A binder at this site on the target, an ester cyclase from Pseudomonadota, had to cover exposed leucines on a helix and a neighboring strand while accommodating the acidic side chains around them. Burying hydrocarbon is generally favorable, but burying a carboxylate is costly unless new partners replace the water it loses.

Target sequence: MPTLQDVYLACLDCLNRQAFDELGTFVDDTVEHNGRPFGLSGYRDMLVNDFADIPDLRFEADILVSDANRIAARLSFDCTPKAAFMGLPVNGRKVQFCEHVFYEFGHNKIRRVWSVIDKAAIEHPLG

Starting nanobody (VHH) sequence: QVQLVESGGGLVQPGRSLRLSCAASGYSFNILKMAWYRQAPGKQRELVASITILGRTKYADSVKGRFTISRDNGKNTVYLQMNSLKPEDTAVYYCNVNSRDYWGQGTQVTVSS

Predicted structure:
């Protein structure tokens, strides 16, 4: 049987394929993101917009830790936002940053997400 | 405890091919990155190629176009297809997981006339 981490890695693969119509396999209809009740459609829209803003966006997992229903992940990115990103004038420059994220799962689907992106890693090189 | 078993090395003539494999065991189900390093006598160990569990690859400039890394995530096994071998490829080849400072015995590759 797939572990919770196997399910999560399949979700990241789904994102990297931009298979947003399959997202309901991995994300609960009532998902919350940083305390906000996005729902599946809001979560999908966020990701669609992320890939539109950053066409070479690719998720890579550096660290995964899990228990029965939660995952903590360190995700790394090496990509080229077209315009402003997180209020910073990236404007087509290649940047490297990490995201630290906690997920709560129910029935092998993501129900809650707490995410922090290392904005300083983007801001410092822009100087 | 992770165990790394490399195989597939040997003595071959320049221009020939070898396929290395490495099975990782004793680890949790998620080996996020697997890699091949090599070390020639008198030199430092260097990265040859890496591949993530999600399929992103990287190669040293000296092997691009000649070597291909692949992995079987179900078996936690990484492969290195080495084509067009040159004498400078002679080294002990080591696999590595998650960039940890932990190494198996390695497998010797010798490219010589």
């Amino acid at each position: 049987m797939p572990t919770l981490q196997d399910v999560y890695l399949a979700c990241l693969d789904c994102l990297n394929r931009q298979a947003f119509d399959e997202l309901g396999t991995f994300v609960d209809d009532t998902v919350e993101h940083n305390g906000r009740p996005f729902g599946l459609s809001g979560y999908r829209d966020m990701l669609v917009n992320d890939f539109a803003d950053i066409p070479d966006l690719r998720f890579e997992a550096d660290i995964l830790v899990s228990d029965a229903n939660r995952i903590a992940a360190r995700l790394s990115f090496d990509c080229t936002p077209k315009a402003a990103f997180m209020g910073l004038p990236v404007n087509g420059r290649k940047v490297q940053f990490c995201e630290h994220v906690f997920y709560e799962f129910g029935h092998n689907k993501i129900r809650r997400v707490w995410s922090v992106i290392d904005k300083a890693a983007i801001e410092h090189p822009l100087g | 405890q992770v165990q790394l078993v490399e195989s597939g090395g040997g003595l071959v003539q320049p221009g020939r091919s070898l396929r290395l494999s490495c099975a990782a065991s004793g680890y949790s189900f998620n080996i996020l990155k697997m890699a091949w390093y090599r070390q020639a006598p008198g030199k430092q160990r260097e990265l040859v190629a890496s591949i993530t569990i999600l399929g992103r690859t990287k190669y040293a400039d000296s092997v691009k176009g000649r070597f291909t890394i692949s992995r079987d995530n179900g078996k936690n096994t990484v492969y290195l297809q080495m084509n067009s071998l040159k004498p400078e490829d002679t080294a002990v080849y080591y696999c590595n997981v998650n960039s940890r400072d932990y190494w198996g015995q390695g497998t010797q590759v010798t490219v010589s006339s």

All structures and binding outcomes here came from computation, with no experimental measurement behind them. Residues were numbered sequentially along each chain, without an antibody numbering scheme.

The nanobody used CDR1 (N30 and L32) and CDR2 (T52, I53, L54 and R56). These loops faced a target helix carrying Q5, D6, L9, L12 and D13, and a strand running from E60 to L64, with the target's R58 and S76 to D78 nearby. Every replacement was in the binder, and each mutant was built from and compared with the baseline, the best design up to that point.

The first mutant combined N to T at position 30, I to R at position 53 and L to N at position 54. N30 had hydrogen-bonded to target Q5, I53 had rested on target L9, and L54 had covered target L12 and D13. The mutant was predicted to bind more weakly. It could not be placed reliably, perhaps because polar groups now faced the helix leucines.

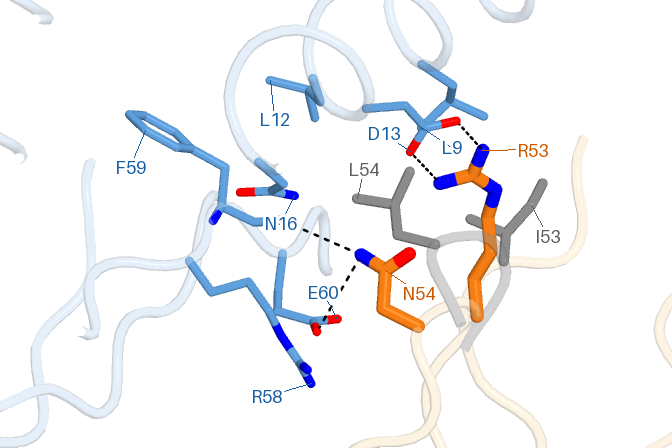
L to N at position 54 and I to R at position 53 near target L9, L12 and D13, with old side chains gray, new ones orange and target residues blue. Dashes in these pictures mark polar contacts in a single prediction; the text counts only contacts that most of the models share.

Next came T to Y at position 52, I to L at position 53 and G to K at position 55. T52 had hydrogen-bonded to target E60, I53 had touched L9, and G55 had grazed R58. This mutant was predicted to bind more tightly and became the baseline. Y52 lay across target E60, D62 and S76, hydrogen-bonding to S76, while L53 stayed on L9. The backbone of binder residues 54 to 56 now hydrogen-bonded to E60, and R56 no longer sat close to the like-charged target R58. Better pairing of the E60 carboxylate probably helped, though no single replacement could be credited.

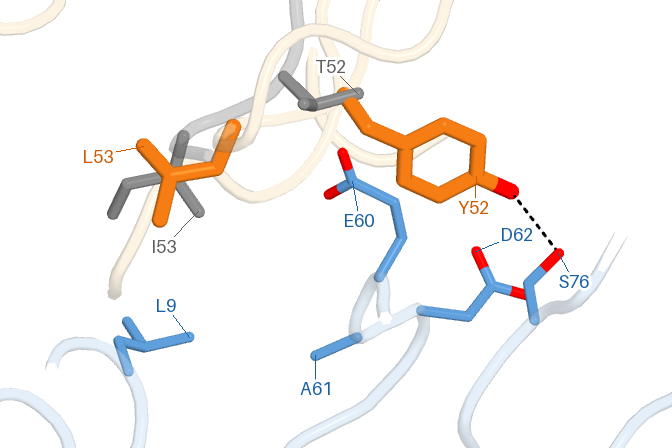
T to Y at position 52 and I to L at position 53, with target L9, E60, D62 and S76.

Y to S at position 52, L to Y at position 53 and L to N at position 54 altered the residues lying against the target strand, L9 and L12, respectively. Binding was predicted to be much weaker. No dependable pose emerged, plausibly because serine and asparagine offered too little nonpolar surface.

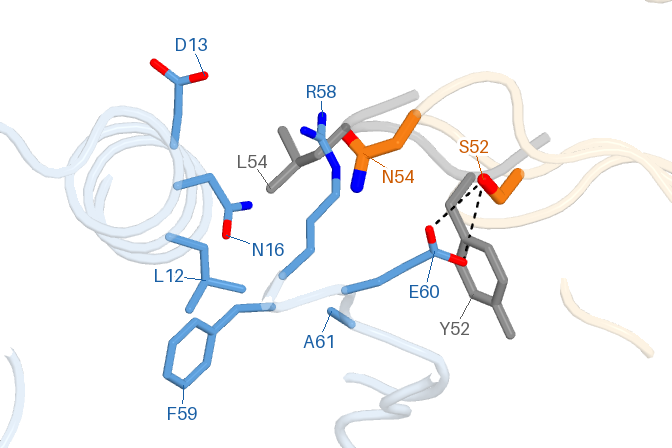
L to N at position 54 and Y to S at position 52, with target L12, D13 and E60.

R to Q at position 56 was tested alone. The arginine had stretched along target E60, S76, F77 and D78, hydrogen-bonding to S76 and, through its own backbone, to E60. The mutant was predicted to bind far more weakly and had no trustworthy pose. Shorter and uncharged, glutamine probably could not match arginine's reach or its attraction to this acidic patch.

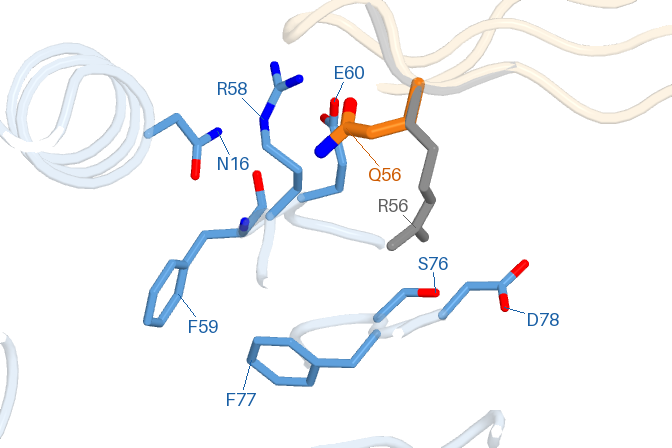
R to Q at position 56, overlaid on the baseline pose, with target E60, S76, F77 and D78.

Another mutant carried N to L at position 30, L to K at position 54 and K to H at position 55. N30 had met target Q5 and L9, L54 had covered L12, D13 and E60, and the K55 backbone had bonded to E60. Much weaker binding was predicted. The binder shifted, leaving L30 only brushing the helix and K54 and H55 without lasting contacts, while R56 moved back beside target R58. Losing the nonpolar side chain at position 54 may have unseated the loop.

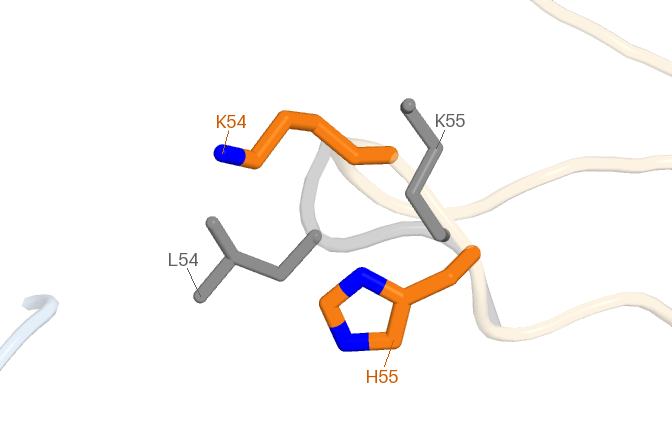
L to K at position 54 and K to H at position 55, with the old binder overlaid on the new pose and no target residue close enough to draw.

L to Q at position 54 changed only the residue covering target L12, D13 and E60. This mutant was predicted to bind more weakly. Q54 made no persistent contact, and the pose moved so that binder N30 and L53 left L9. New salt bridges, from binder K55 to target D13 and binder K58 to target D78, did not compensate. Nonpolar contact at position 54 seemed to hold the binder against the helix.

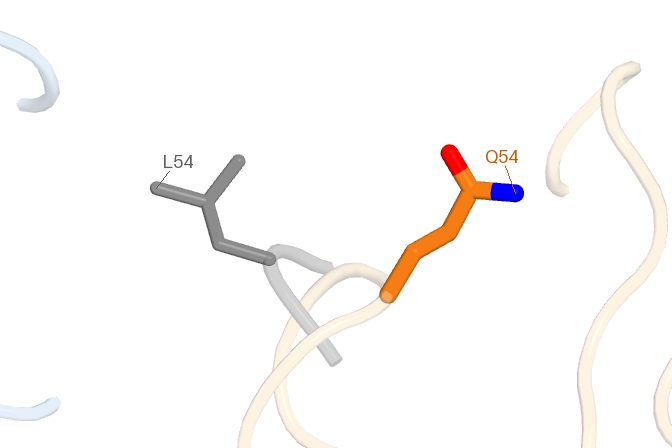
L to Q at position 54, with the old binder overlaid on the new pose and no target residue within drawing range.

N to D at position 30, L to F at position 32 and L to I at position 54 came together. N30 had bonded to target Q5, L32 had nestled between L9 and the strand from A61 to L64, and L54 had lain on L12, D13 and E60. The combination was predicted to bind much more weakly, and its placement was uncertain. Added negative charge or poorly fitting shapes could each have been responsible.

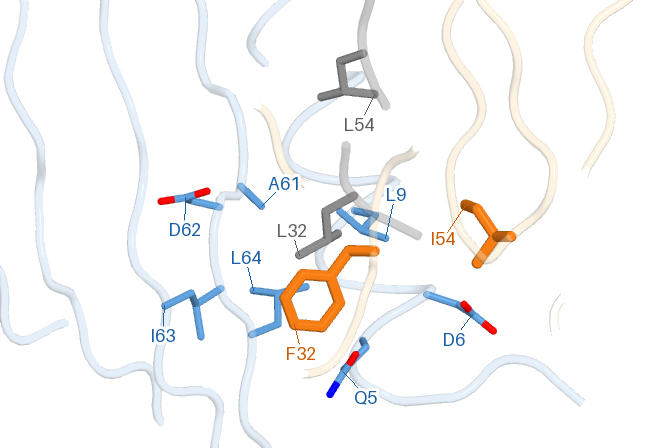
L to F at position 32 and L to I at position 54, with target L9 and A61 to L64.

L to Y at position 53 exchanged a residue whose partner had been target L9. Tighter binding was predicted, and the mutant became the baseline. Y53 also rested on L9, while binder R56 gained a hydrogen bond to the target R58 backbone and lost its close fit against S76. The broad ring may have covered L9 better. Tyrosine's presence in an earlier, weaker triple mutant had thus said little about its own effect.

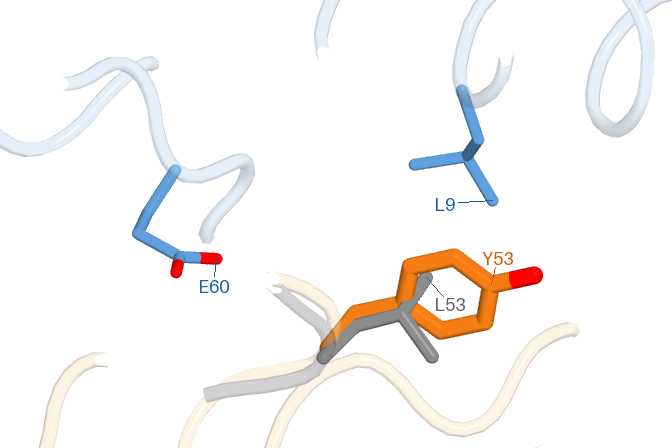
L to Y at position 53, with target L9 and E60.

Y to H at position 53, L to F at position 54 and R to Y at position 56 affected the residues on target L9, on L12 and D13, and along E60 and S76. The mutant was predicted to bind far more weakly. Its pose was unresolved, and the missing arginine was a likely contributor, given the result with glutamine there.

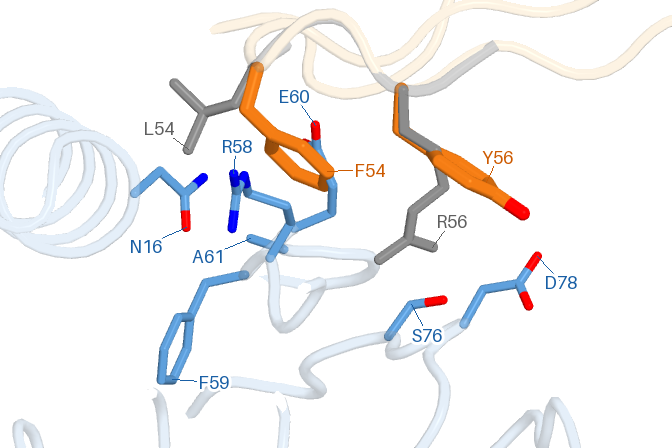
R to Y at position 56 and L to F at position 54, overlaid on the baseline pose, with target R58, E60, S76 and D78.

A further mutant joined L to I at position 32, Y to K at position 53 and L to N at position 54. L32 and Y53 had shared target L9, with L32 also on the strand, and L54 had covered L12 and D13. Predicted binding was much weaker, with no convincing arrangement of the complex. Lysine and asparagine were probably poor covers for the helix leucines.

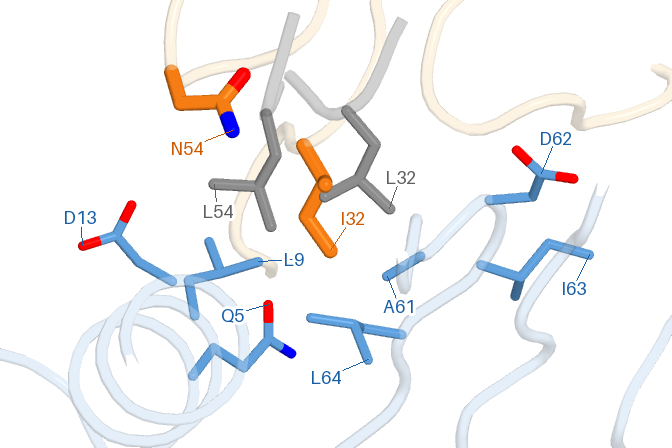
L to I at position 32 and L to N at position 54, with target L9, D13 and A61 to L64.

N to D at position 30 swapped an amide for a carboxylate of similar size. In this baseline, N30 had hydrogen-bonded to target D6 and touched L9. The mutant was predicted to bind more weakly. D30 kept the L9 contact but lost the hydrogen bond and put a negative charge beside D6, making repulsion the likely cause.

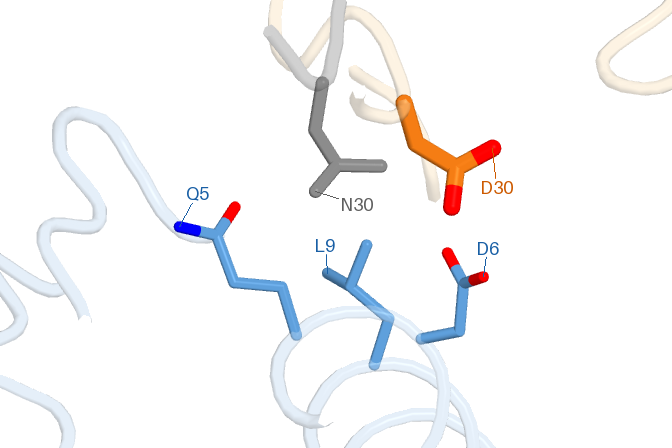
N to D at position 30, with target Q5, D6 and L9.

I to L at position 31 accompanied Y to S at position 52 and L to N at position 54. I31 had made no regular contact, whereas Y52 had lain on target E60 and L54 on L12, D13 and E60. Far weaker binding was predicted, and no pose could be trusted. The two CDR2 replacements, shared with an earlier weak mutant, were the more likely cause.

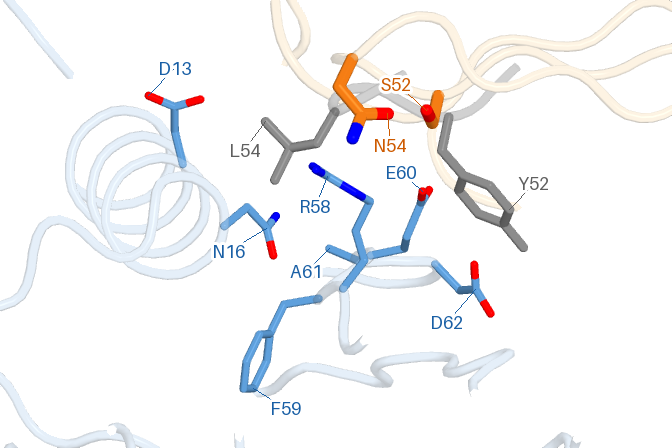
L to N at position 54 and Y to S at position 52, with target D13, E60 and D62.

Y to I at position 52 took away the ring lying over target E60. On its own, this replacement was predicted to make the nanobody bind much more weakly. The complex could not be modelled with confidence. Hydrophobicity alone was apparently insufficient here, and tyrosine's flat ring and hydroxyl may have suited the polar strand surface better.

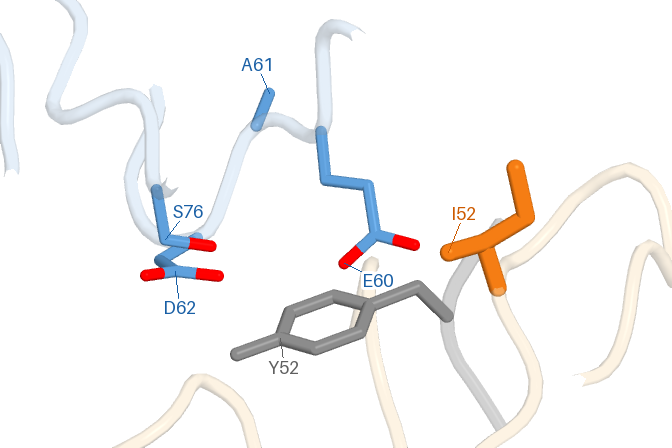
Y to I at position 52, with target E60, A61, D62 and S76.

N to I at position 30 changed the residue that had bonded to target D6 and touched L9. The mutant was predicted to bind about as tightly as the baseline, which was retained. I30 leaned on target Q5 and L9 without the hydrogen bond. Nonpolar contact apparently could stand in for that bond, suggesting that aspartate's problem had been its charge.

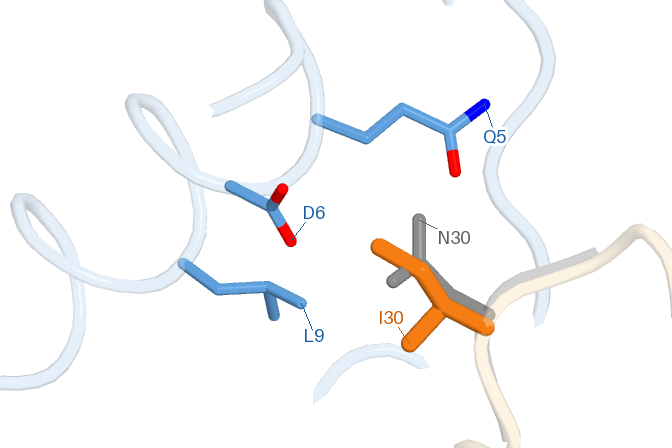
N to I at position 30, with target Q5, D6 and L9.

N to E at position 30, L to I at position 32 and L to N at position 54 altered the contacts with target D6, the A61 to L64 stretch and L12, respectively. This mutant was predicted to bind far more weakly and lacked a credible pose. An acid near D6 and an amide near L12 both resembled earlier unfavorable replacements, while isoleucine's share remained unknown.

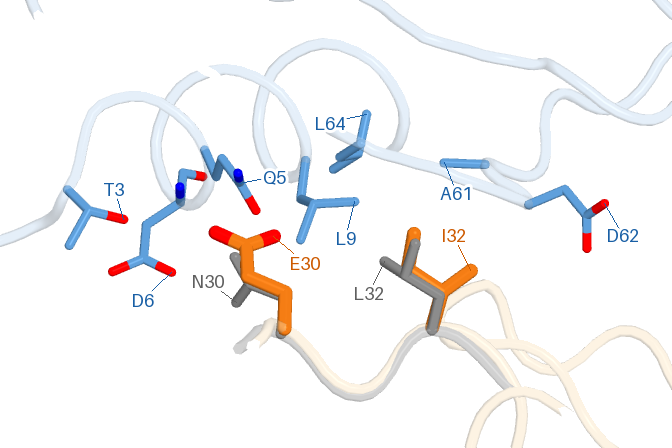
L to I at position 32 and N to E at position 30, overlaid on the baseline pose, with target D6, L9, D62 and L64.

L to F at position 54 was then made singly, at the residue covering target L12, D13 and E60. The mutant was predicted to bind more tightly and took over as the baseline. F54 kept those contacts and the backbone bond to E60 while also reaching L9, and the binder's Y53 backbone gained a bond to E60. The larger ring probably bridged the two helix leucines, a benefit hidden when positions 53 and 56 had changed along with it.

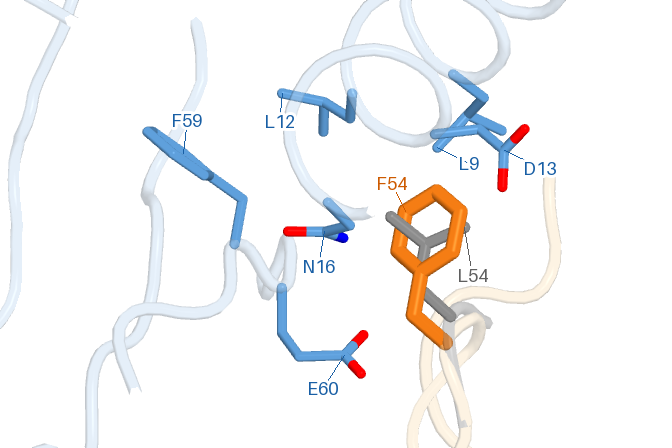
L to F at position 54, with target L9, L12, D13 and E60.

L to W at position 32 enlarged the residue between target L9 and A61 to L64. Weaker binding was predicted. W32 stayed on the strand and hydrogen-bonded to the D62 backbone, and binder K33 formed a salt bridge with D62. However, W32, Y53 and F54 were all out of contact with L9. The bulky indole seemed to lever the binder off the helix, at a cost the new polar bonds did not repay.

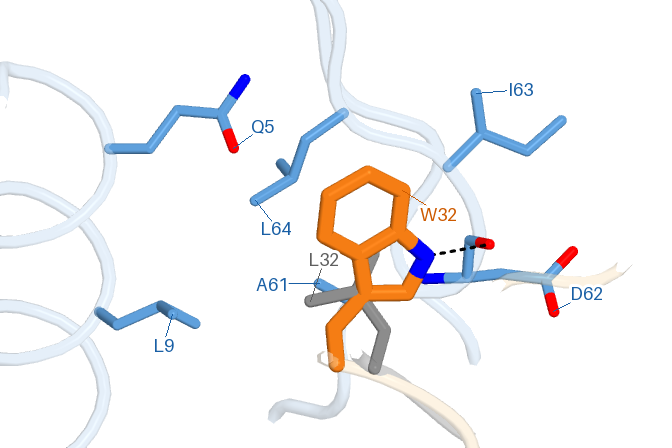
L to W at position 32, with target L9 and A61 to L64.

Y to N at position 52, F to L at position 54 and R to H at position 56 were combined. Y52 had met target E60 and D62, F54 had spanned L9, L12 and D13, and R56 had extended to S76, F77 and D78. The mutant was predicted to bind much more weakly. N52 and H56 hydrogen-bonded to E60, but L54 touched only E60, and the backbone bonds to it from binder Y53 and K55 disappeared. The smaller side chains apparently gave up too much of the surrounding surface.

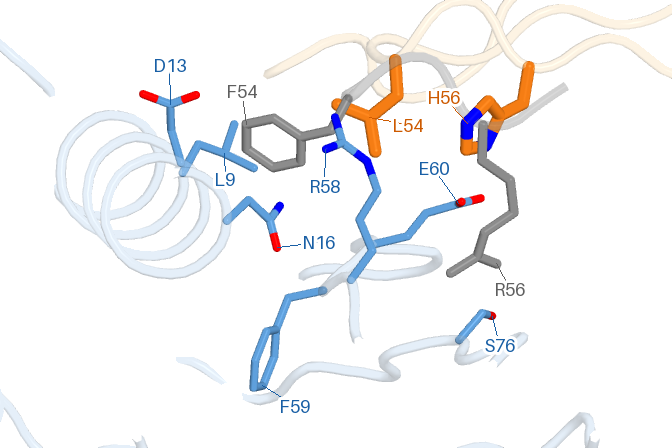
F to L at position 54 and R to H at position 56, with target L9, D13, E60 and S76.

R to K at position 56 preserved the charge of a residue that had lain along target E60, F77 and D78 and hydrogen-bonded to S76 and the R58 backbone. This mutant was predicted to bind more weakly. K56 kept the backbone bond to E60 and made a salt bridge with D78, but lost R58, S76 and F77. Since lysine fared better than glutamine had, charge probably helped, while arginine's guanidinium supplied hydrogen bonds that an amine could not match.

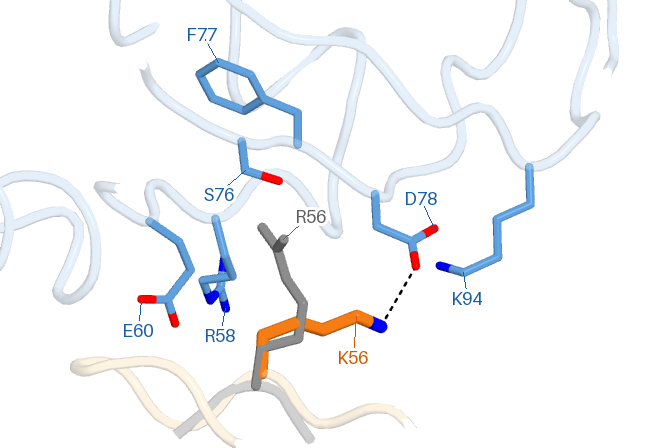
R to K at position 56, with target R58, E60, S76, F77 and D78.

The best design overall carried T to Y at position 52, I to Y at position 53, L to F at position 54 and G to K at position 55. It was predicted to bind far more tightly than the starting nanobody, with a confidently modelled interface.

Final sequence: QVQLVESGGGLVQPGRSLRLSCAASGYSFNILKMAWYRQAPGKQRELVASIYYFKRTKYADSVKGRFTISRDNGKNTVYLQMNSLKPEDTAVYYCNVNSRDYWGQGTQVTVSS

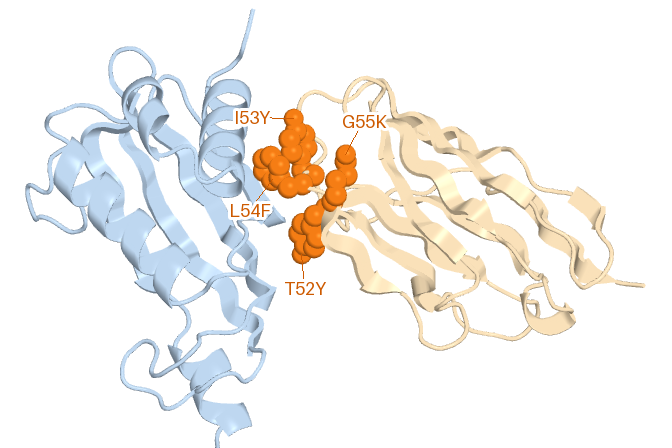
The whole final complex, with the target pale blue, the binder pale orange and side chains that differ from the start as orange spheres.

The predictions favored a binder that covered the target's helix leucines while offering backbone hydrogen bonds from positions 53 to 56 to target E60. Aromatic rings did best at positions 53 and 54, with tyrosine on L9 and phenylalanine spanning L9, L12 and D13. Leucine at position 32 fitted between helix and strand. Position 52 favored tyrosine over target E60 and D62, and position 56 favored arginine reaching toward S76, F77 and D78. Position 30 accepted neutral asparagine or isoleucine. K55 contributed through its backbone, and the value of its side chain was never isolated.

The predictions argued against an acid at position 30, tryptophan at 32, isoleucine at 52, polar side chains at 54 and even a conservative substitute for arginine at 56. New salt bridges did not make up for losing contact with target L9 or for losing the arginine's hydrogen bonds.